# Side-chain preferences of a minibinder against coiled-coil-helix-coiled-coil-helix domain-containing protein 7

## The starting design and its interface

The starting design was a helical minibinder of 78 residues, modelled with its third and fourth helices lying against coiled-coil-helix-coiled-coil-helix domain-containing protein 7 from Polyphaga.

Target sequence, possibly one domain of the protein: MKNKDAETLNPCLKEQEQTYKCFHENNFDKDACQLHIENYKTCKAFWNSVRSDRRRKGIYPLLPPVEEREHIKKEYLQAK

Starting binder sequence: KEIKLIKKVIEIVKKTKDIEEIIKKIKDILNESSNLNKELKDLIILYLYIMEDPDSNEEEIKSDFIEELEYLIYILKN

Computed backbone of the complex, before any changes:
């Protein structure tokens, strides 16, 4: 599986990779990497809520295509 | 080998109700495995740290972890 396919399926790939980079640079120290871990958690929670909202509205695909994600992120953050 | 281990982790998350017991069992897997696939080790440790956070939404975290583990199986089969 290539990285482009991973980005399609994982809207938080960048945040995940930043966390892994921190792990490798800091010998997996939780405290040193806690901000990256929180950033990943926030990203996952956001897109989970987007998928849930789109399911309620009958909008498919539940996870927006890669090219729409920046617009949809702005829409959700500004609407509330 | 690695796919079997990933499936074992998925079964633990699905069948164990107590998140503290999940953490214990997965830590045992890390301690018993000396040559773990790099991507699998990273993922496991990330989710152990997430699960250890007392503010975590347990059911959402379990679902996310399983999704990530299943994706890793998909990658490894190609």
């Amino acid at each position: 599986m290539k990285n482009k396919d991973a980005e399609t399926l994982n809207p938080c790939l960048k945040e995940q990779e930043q966390t892994y980079k921190c792990f490798h640079e800091n010998n997996f120290d939780k405290d040193a990497c806690q901000l990256h871990i929180e950033n990943y958690k926030t990203c996952k929670a956001f897109w989970n809520s987007v998928r849930s909202d789109r399911r309620r509205k009958g909008i498919y695909p539940l996870l927006p295509p890669v090219e729409e994600r920046e617009h949809i992120k702005k829409e959700y953050l500004q609407a509330k | 080998k690695e796919i079997k281990l990933i499936k074992k982790v998925i079964e633990i998350v699905k069948k164990t109700k107590d998140i503290e017991e999940i953490i214990k069992k997965i830590k045992d897997i890390l301690n018993e495995s000396s040559n773990l696939n790099k991507e699998l080790k990273d993922l496991i440790i990330l989710y152990l740290y997430i699960m250890e956070d007392p503010d975590s939404n347990e059911e959402e975290i379990k679902s996310d972890f399983i999704e990530e583990l299943e994706y890793l199986i998909y990658i490894l089969k190609n």

Helix 3 supplied most of the nonpolar surface, setting binder I45, L46, Y49 and I50 against a patch that included target Y20, F23, F28, I37 and Y40. Just beyond it, binder E52 and D53 paired with target K30 and K41. Helix 4 presented a row of acidic side chains to target K44, N48 and R51, and its far end reached target A6 and L9.

All structures and effects on binding described here came from computation, not experiment. A script chose the binder mutations, and each variant was built on the running best and compared with it.

## Helix 3 and its charged surroundings

The first variant combined D53→Y and E68→V. Binder D53 had formed a salt bridge with target K41 while lying near the like charge of target E38, and binder E68 had paired with target K44 and hydrogen-bonded to target Q16 and Y40. Computed binding went down sharply, and the binder could not be placed reliably. Removing two salt bridges at once was a plausible cause.

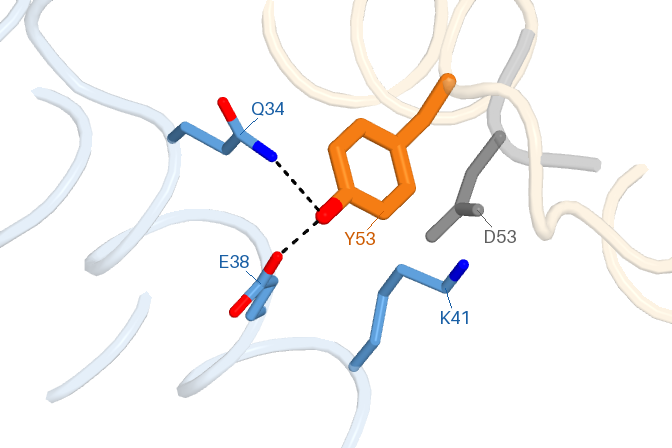
D53→Y near target Q34, E38 and K41, with the old side chain gray, the new one orange and target residues blue. Each close-up shows one of several predicted models, with close polar atoms joined by dashes; the text follows the consensus of the predictions, so the two can differ.

K38→Y, D42→K, I50→L and N78→P were made together. Binder K38 had grazed target H24, D42 had rested on target Y20 and hydrogen-bonded to H24, I50 had lain against target Y40 and K41, and binder N78 had no regular partner. The predicted effect was strongly negative. No dependable complex emerged, so the charge reversal at 42 and the altered branching at 50 remained only suspects.

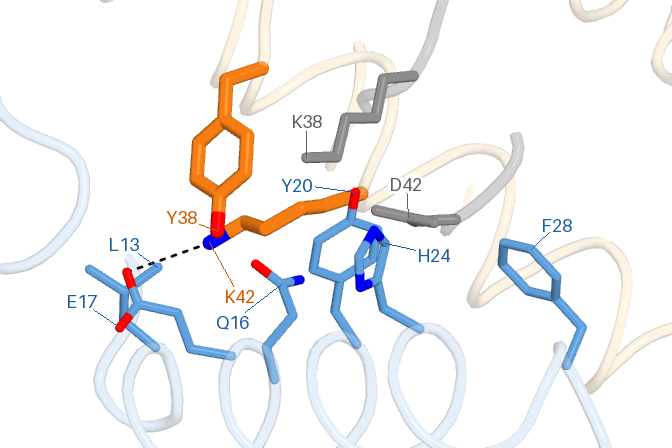
D42→K and K38→Y, with target residues including Y20, H24 and F28.

Another variant carried E11→D and E20→P, both away from the interface, with I45→V and Y49→F. Binder I45 had touched target F23 and F28, while Y49 had contacted target F23, K30 and I37 and hydrogen-bonded to the F28 backbone. Computed binding was essentially unchanged, and the starting design was retained. V45 and F49 kept the same packing partners, and binder K38 settled against target H24. The tyrosine's hydrogen bond disappeared, suggesting that its ring mattered more than its hydroxyl.

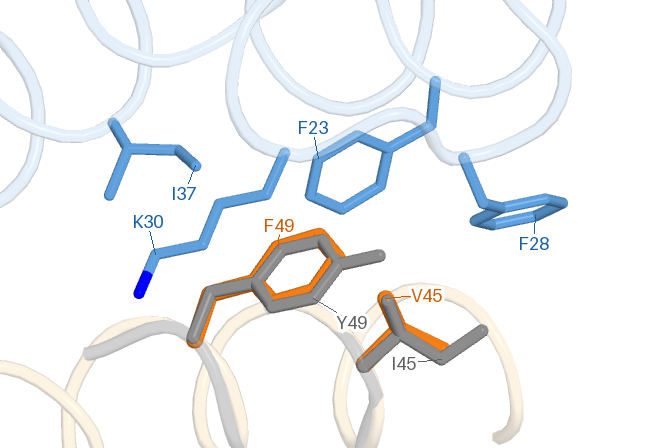
Y49→F and I45→V beside target F23, F28, K30 and I37.

The set K38→L, D42→Q, I45→W and D53→H altered both binder residues near target H24, the isoleucine on target F23 and F28, and the partner of target K41. It underperformed in silico. L38 and H53 made no lasting contact, Q42 lay on target Y20 and F28, and W45 additionally reached target K30. Binder D55 took over the salt bridge, but binder K41 lost target F28, and Y49 lost target F23 and its backbone hydrogen bond. The bulky tryptophan may have crowded its neighbours.

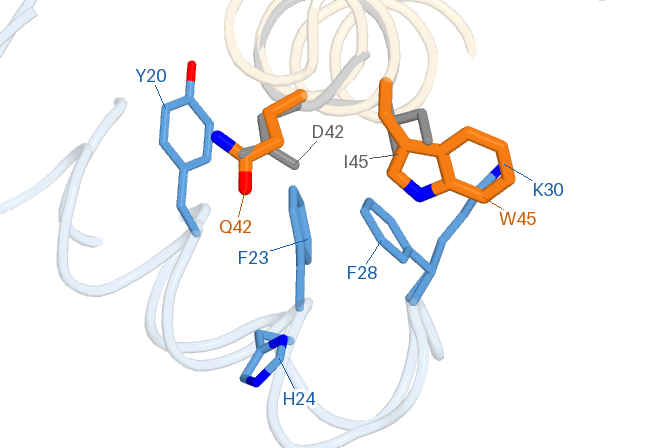
D42→Q and I45→W among target Y20, F23, H24, F28 and K30.

Y49→F was then joined by E52→R, E68→K and Y71→F. Binder Y49 and Y71 had hydrogen-bonded to the target backbone at F28 and A6, and binder E52 and E68 had paired with target K30 and K44. Computed binding fell steeply, with no trustworthy placement of the binder. Since F49 had been tolerated earlier, the likelier explanation was that two new positive charges faced target lysines.

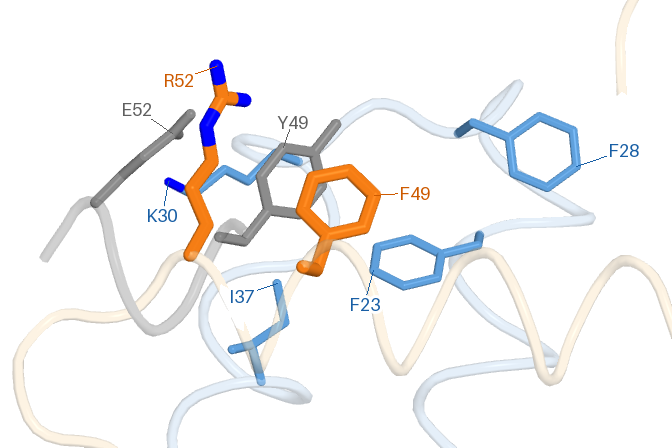
Y49→F and E52→R with target F23, F28, K30 and I37.

I45→T and E68→D shortened the side chain on target F23 and F28 and the one reaching target Q16, Y40 and K44. The predicted effect was neutral, and neither was kept. T45 still touched both rings, while D68 gave up target Q16 but held Y40 and K44. Binder Y74 gained target L9, and E60 stopped packing against target N48. A shorter acid apparently sufficed at 68.

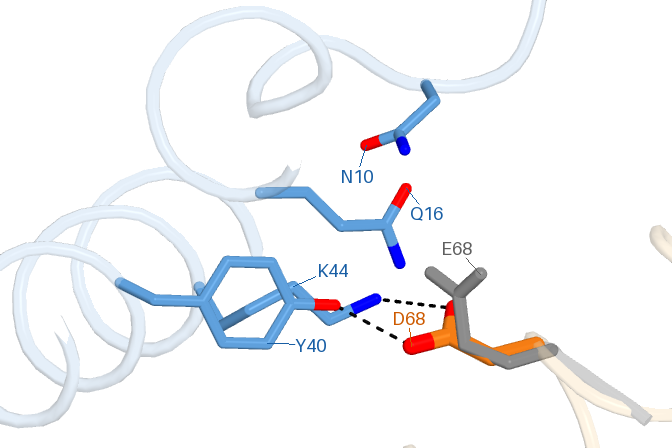
E68→D near target N10, Q16, Y40 and K44.

E52→R, at the salt bridge to target K30, was next paired with N78→S at the binder's free end. This variant underperformed badly in silico. R52 only brushed target K30, S78 remained unengaged, and binder E60 lost its packing against target N48. Because position 78 had no steady contact in either form, replacing attraction with repulsion at 52 probably explained the loss.

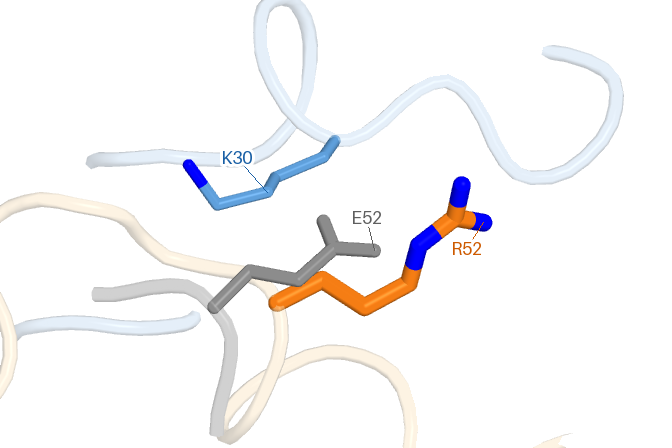
E52→R beside target K30.

I50→E and Y74→F changed a residue lying on target Y40 and K41 and one without a consistent partner. Computed binding dropped a long way. The binder shifted, neither new side chain engaged the target, Y47 lost its packing against target Y40, and binder E60 left target N48. A carboxylate is costly to bury, and it probably could not replace isoleucine against an aromatic ring.

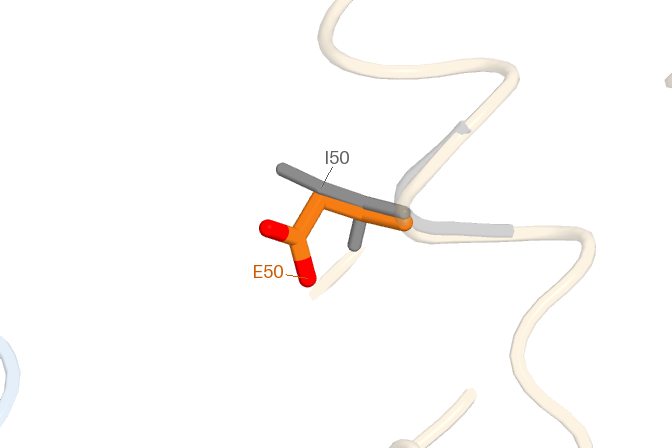
I50→E, with the old binder laid onto the new pose and no target residue near enough to draw.

## Helix 4 and its neighbours

Y71→I and I75→L lay toward the end of helix 4. Binder Y71 had contacted target A6 and L9 and hydrogen-bonded to the A6 backbone, whereas binder I75 had no stable contact. The variant outperformed the starting design in silico and became the running best, so both mutations were carried forward. I71 kept target L9, L75 reached target D5 and A6, and binder Y74 joined in on target L9, although E60 lost its packing against target N48. Broader packing along this target helix seemed to outweigh the lost hydrogen bond, but neither mutation was tested alone.

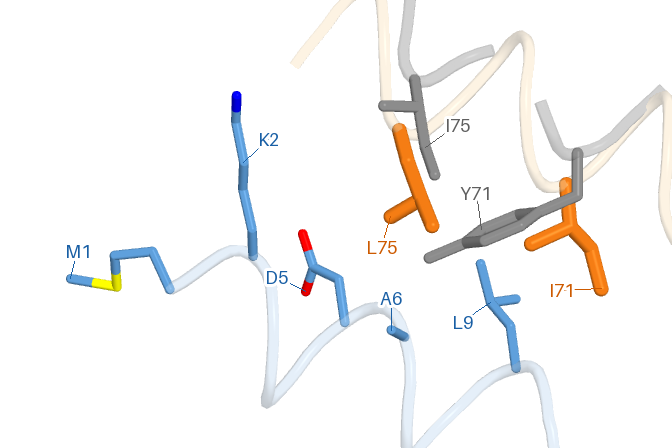
Y71→I and I75→L with target M1, K2, D5, A6 and L9.

On this background, E39→D and E68→K replaced a residue that skimmed target Y20 and the acid bound to target Q16, Y40 and K44. The predicted effect was negative. D39 had no partner, and K68 lay against target N10 instead. Binder D64 gained a salt bridge to target K44 as E67 lost one, and D64 no longer hydrogen-bonded to target N48. Reversing the charge at 68 probably disrupted the network around that lysine.

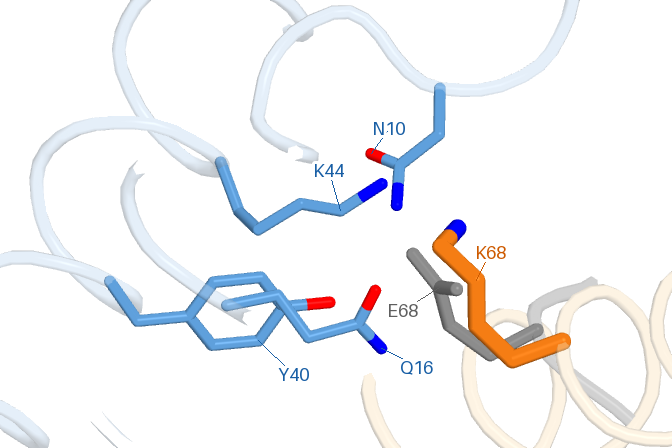
E68→K among target N10, Q16, Y40 and K44.

Binder K41, which had leaned on target F28, and binder D64, which had touched target K44 and hydrogen-bonded to N48, received K41→P and D64→E. Computed binding went down. E64 preserved both contacts, but P41 made none, and binder E60, E67 and Y74 lost links to target N48, K44 and D5, respectively. Proline may have distorted helix 3, though the longer acid could also have disturbed helix 4.

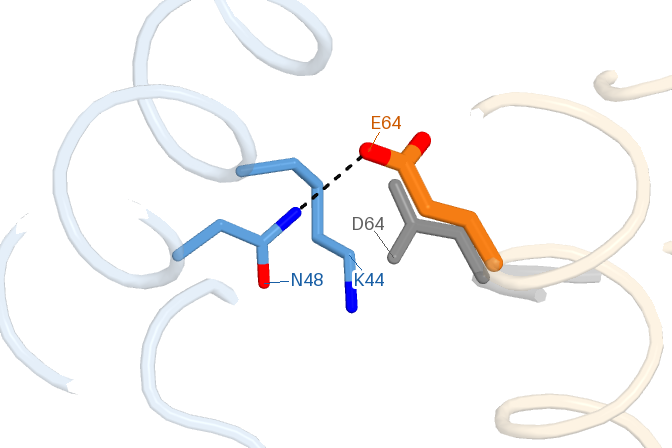
D64→E beside target K44 and N48.

E39→S, D53→R, D64→G and E67→A came as a group. Binder E39 had scarcely reached target Y20, D53 had paired with target K41, D64 had met target K44 and N48, and E67 had bridged target K44 and R51. The variant underperformed severely in silico and yielded no credible binding arrangement. Stripping so much negative charge from a surface facing basic residues was the likely cause, perhaps compounded by glycine weakening the helix.

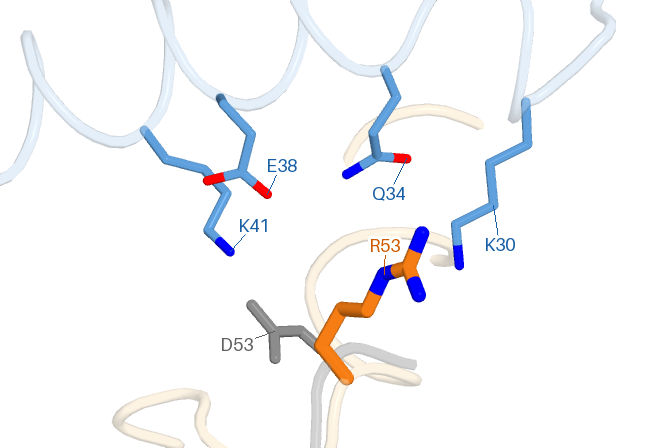
D53→R laid onto the earlier design's pose, near target K30, Q34, E38 and K41.

E60→D and E68→D trimmed two acids, the first hydrogen-bonded to target N48 and the second engaged with target Q16, Y40 and K44. Computed binding held level, leaving the running best in place. D60 lost its contact, while D68 again retained target Y40 and K44. Target Y40 also lost its hydrogen bond with binder Y47 and its packing with binder I50. The bonds to target Q16 and from binder position 60 appeared dispensable.

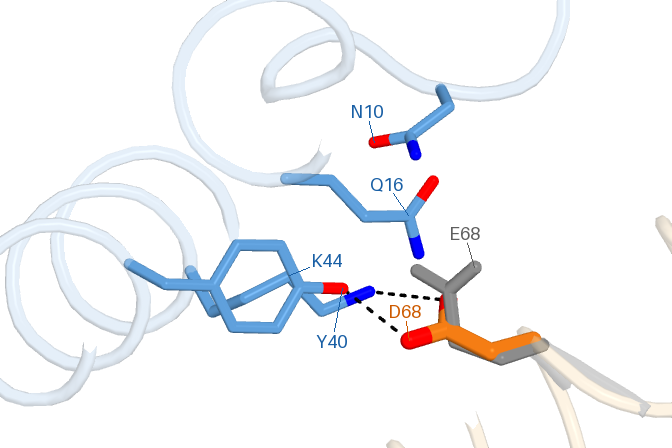
E68→D with target N10, Q16, Y40 and K44.

E60→D and E68→D were then combined with I45→V and Y49→F, at the residues covering target F23, F28, K30 and I37. This variant performed on a par with the running best in silico and was not adopted. The aspartates behaved as before, with the same losses at target Y40. V45 kept both aromatic partners, and F49 touched target F23, F28, K30 and I37. Conserving charge and nonpolar character was apparently enough.

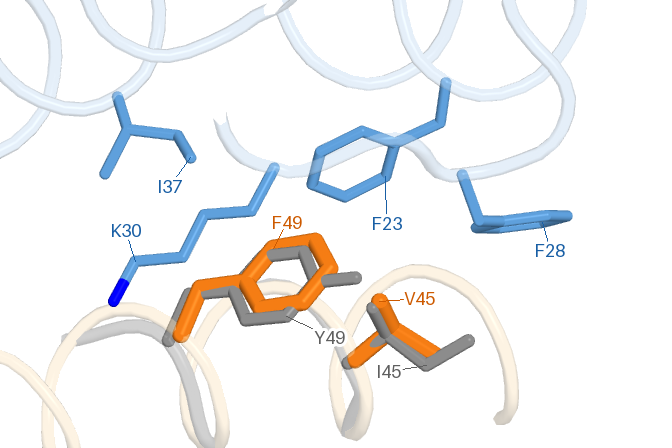
Y49→F and I45→V against target F23, F28, K30 and I37.

D64→N and Y74→F altered the aspartate at target K44 and N48 and the tyrosine that by now rested on target D5 and L9. The predicted effect was negligible, and the running best stood. N64 kept both contacts, F74 kept only target L9, and binder E68 gained a hydrogen bond to target N10. Position 64 seemed to need hydrogen bonding more than charge.

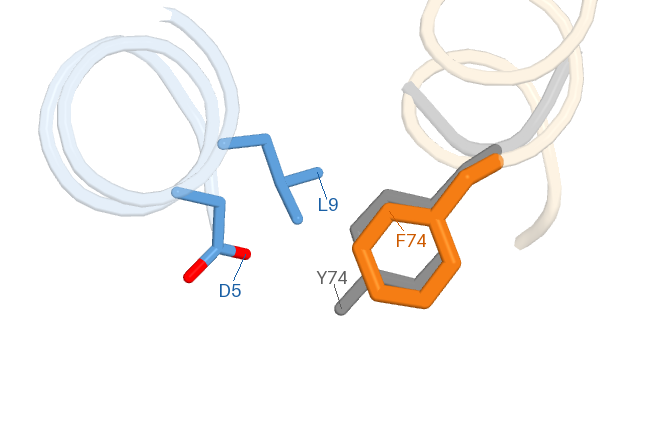
Y74→F beside target D5 and L9.

## The central hydrophobic patch

L46→V was tried with D64→L. Binder L46 had sat among target Y20, F23, I37 and Y40, and D64 had contacted target K44 and N48. Computed binding went down markedly. V46 touched target T19, Y20 and F23 but no longer I37 or Y40, and the packing of binder Y49 and I50 rearranged. L64 stayed on target K44, but neither it nor binder E60 hydrogen-bonded to target N48. Valine was probably too short to span the patch, although the polar losses may have contributed.

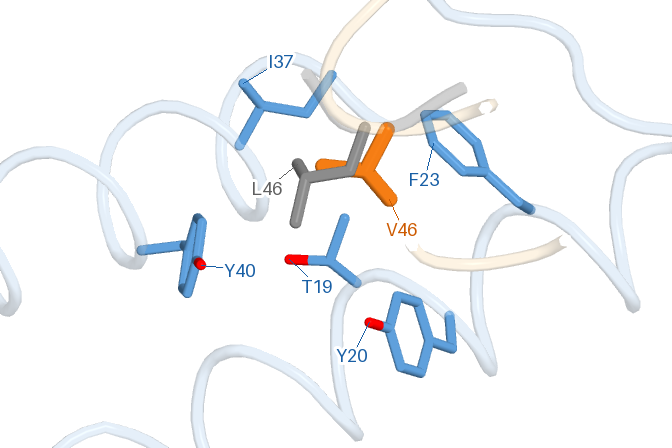
L46→V among target T19, Y20, F23, I37 and Y40.

L46→M and Y47→W changed the same central leucine and the adjacent tyrosine, which had both touched and hydrogen-bonded to target Y40. The predicted effect was large and negative. Like valine, M46 exchanged target I37 and Y40 for T19, while W47 met target Y40 without a hydrogen bond. Contacts around target F28 were reshuffled, and binder I45 lost target F23. Methionine is not short, so leucine's shape may have mattered beyond its reach, though the tryptophan could share responsibility.

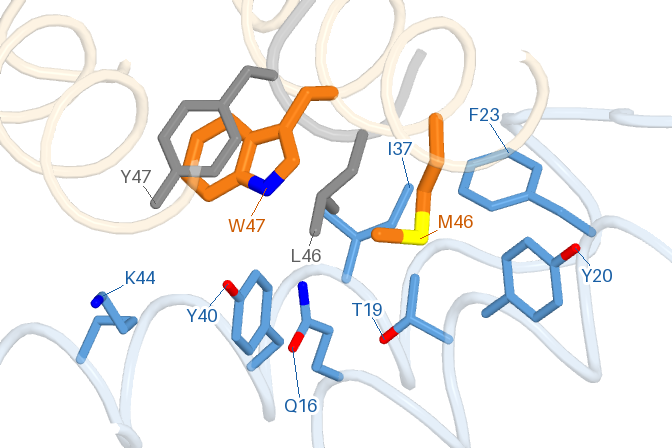
L46→M and Y47→W with target residues including T19, Y20, F23, I37 and Y40.

K1→S and I26→L, both outside the interface, were combined with Y49→F and E68→D. Binder Y49 had contacted target F23, K30, I37 and the F28 backbone, and E68 had engaged target Q16, Y40 and K44. The variant outperformed the running best by a wide margin in silico and replaced it. F49 kept its packing and made a backbone hydrogen bond to target K30, D68 held target Y40 and K44, and binder S1 and L26 remained out of contact. These contacts did not readily explain the gain, since F49 and D68 had already appeared together in a neutral variant. L26 might have adjusted the binder's internal packing, but no variant isolated it.

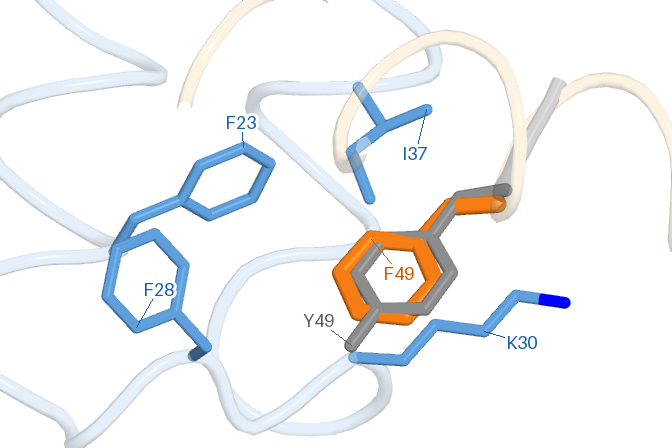
Y49→F beside target F23, F28, K30 and I37.

## The interface as a whole

The best design overall carried K1→S, I26→L, Y49→F, E68→D, Y71→I and I75→L. Its computed binding was far above that of the starting design, and its interface was predicted with confidence.

Final binder sequence: SEIKLIKKVIEIVKKTKDIEEIIKKLKDILNESSNLNKELKDLIILYLFIMEDPDSNEEEIKSDFIEDLEILIYLLKN

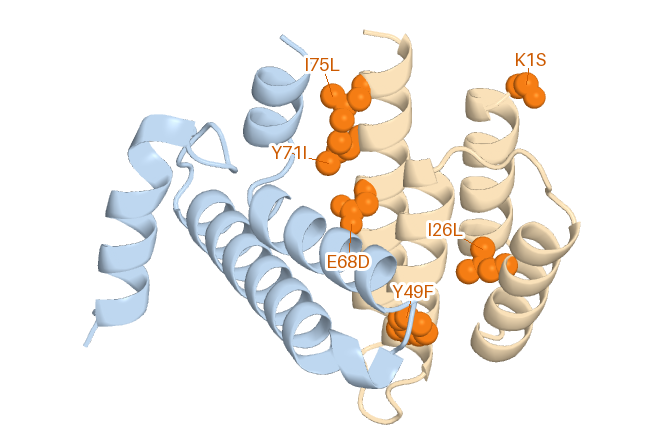
The whole final complex, with the target pale blue, the binder pale orange and side chains that differ from the start as orange spheres.

Because mutations always came in groups, the preferences at single positions were inferred. The predictions favored a nonpolar face on helix 3 against target Y20, F23, F28, I37 and Y40, with leucine at binder position 46, isoleucine at 50, an aromatic ring at 49 and a compact β-branched residue at 45. They also favored a second patch at the end of helix 4, where aliphatic residues at 71 and 75 and an aromatic residue at 74 covered target D5, A6 and L9.

Around these patches, the favored designs kept acids at binder positions 52, 53, 67 and 68, opposite target K30, K41, R51 and K44, and retained binder K41 and D42 by target F28 and H24. Either aspartate or glutamate served at 68, and aspartate or asparagine at 64. The predictions argued against positive charges facing the target's lysines, a charge at binder position 50, proline within helix 3, tryptophan at 45 or 47, and reshaping the leucine at 46.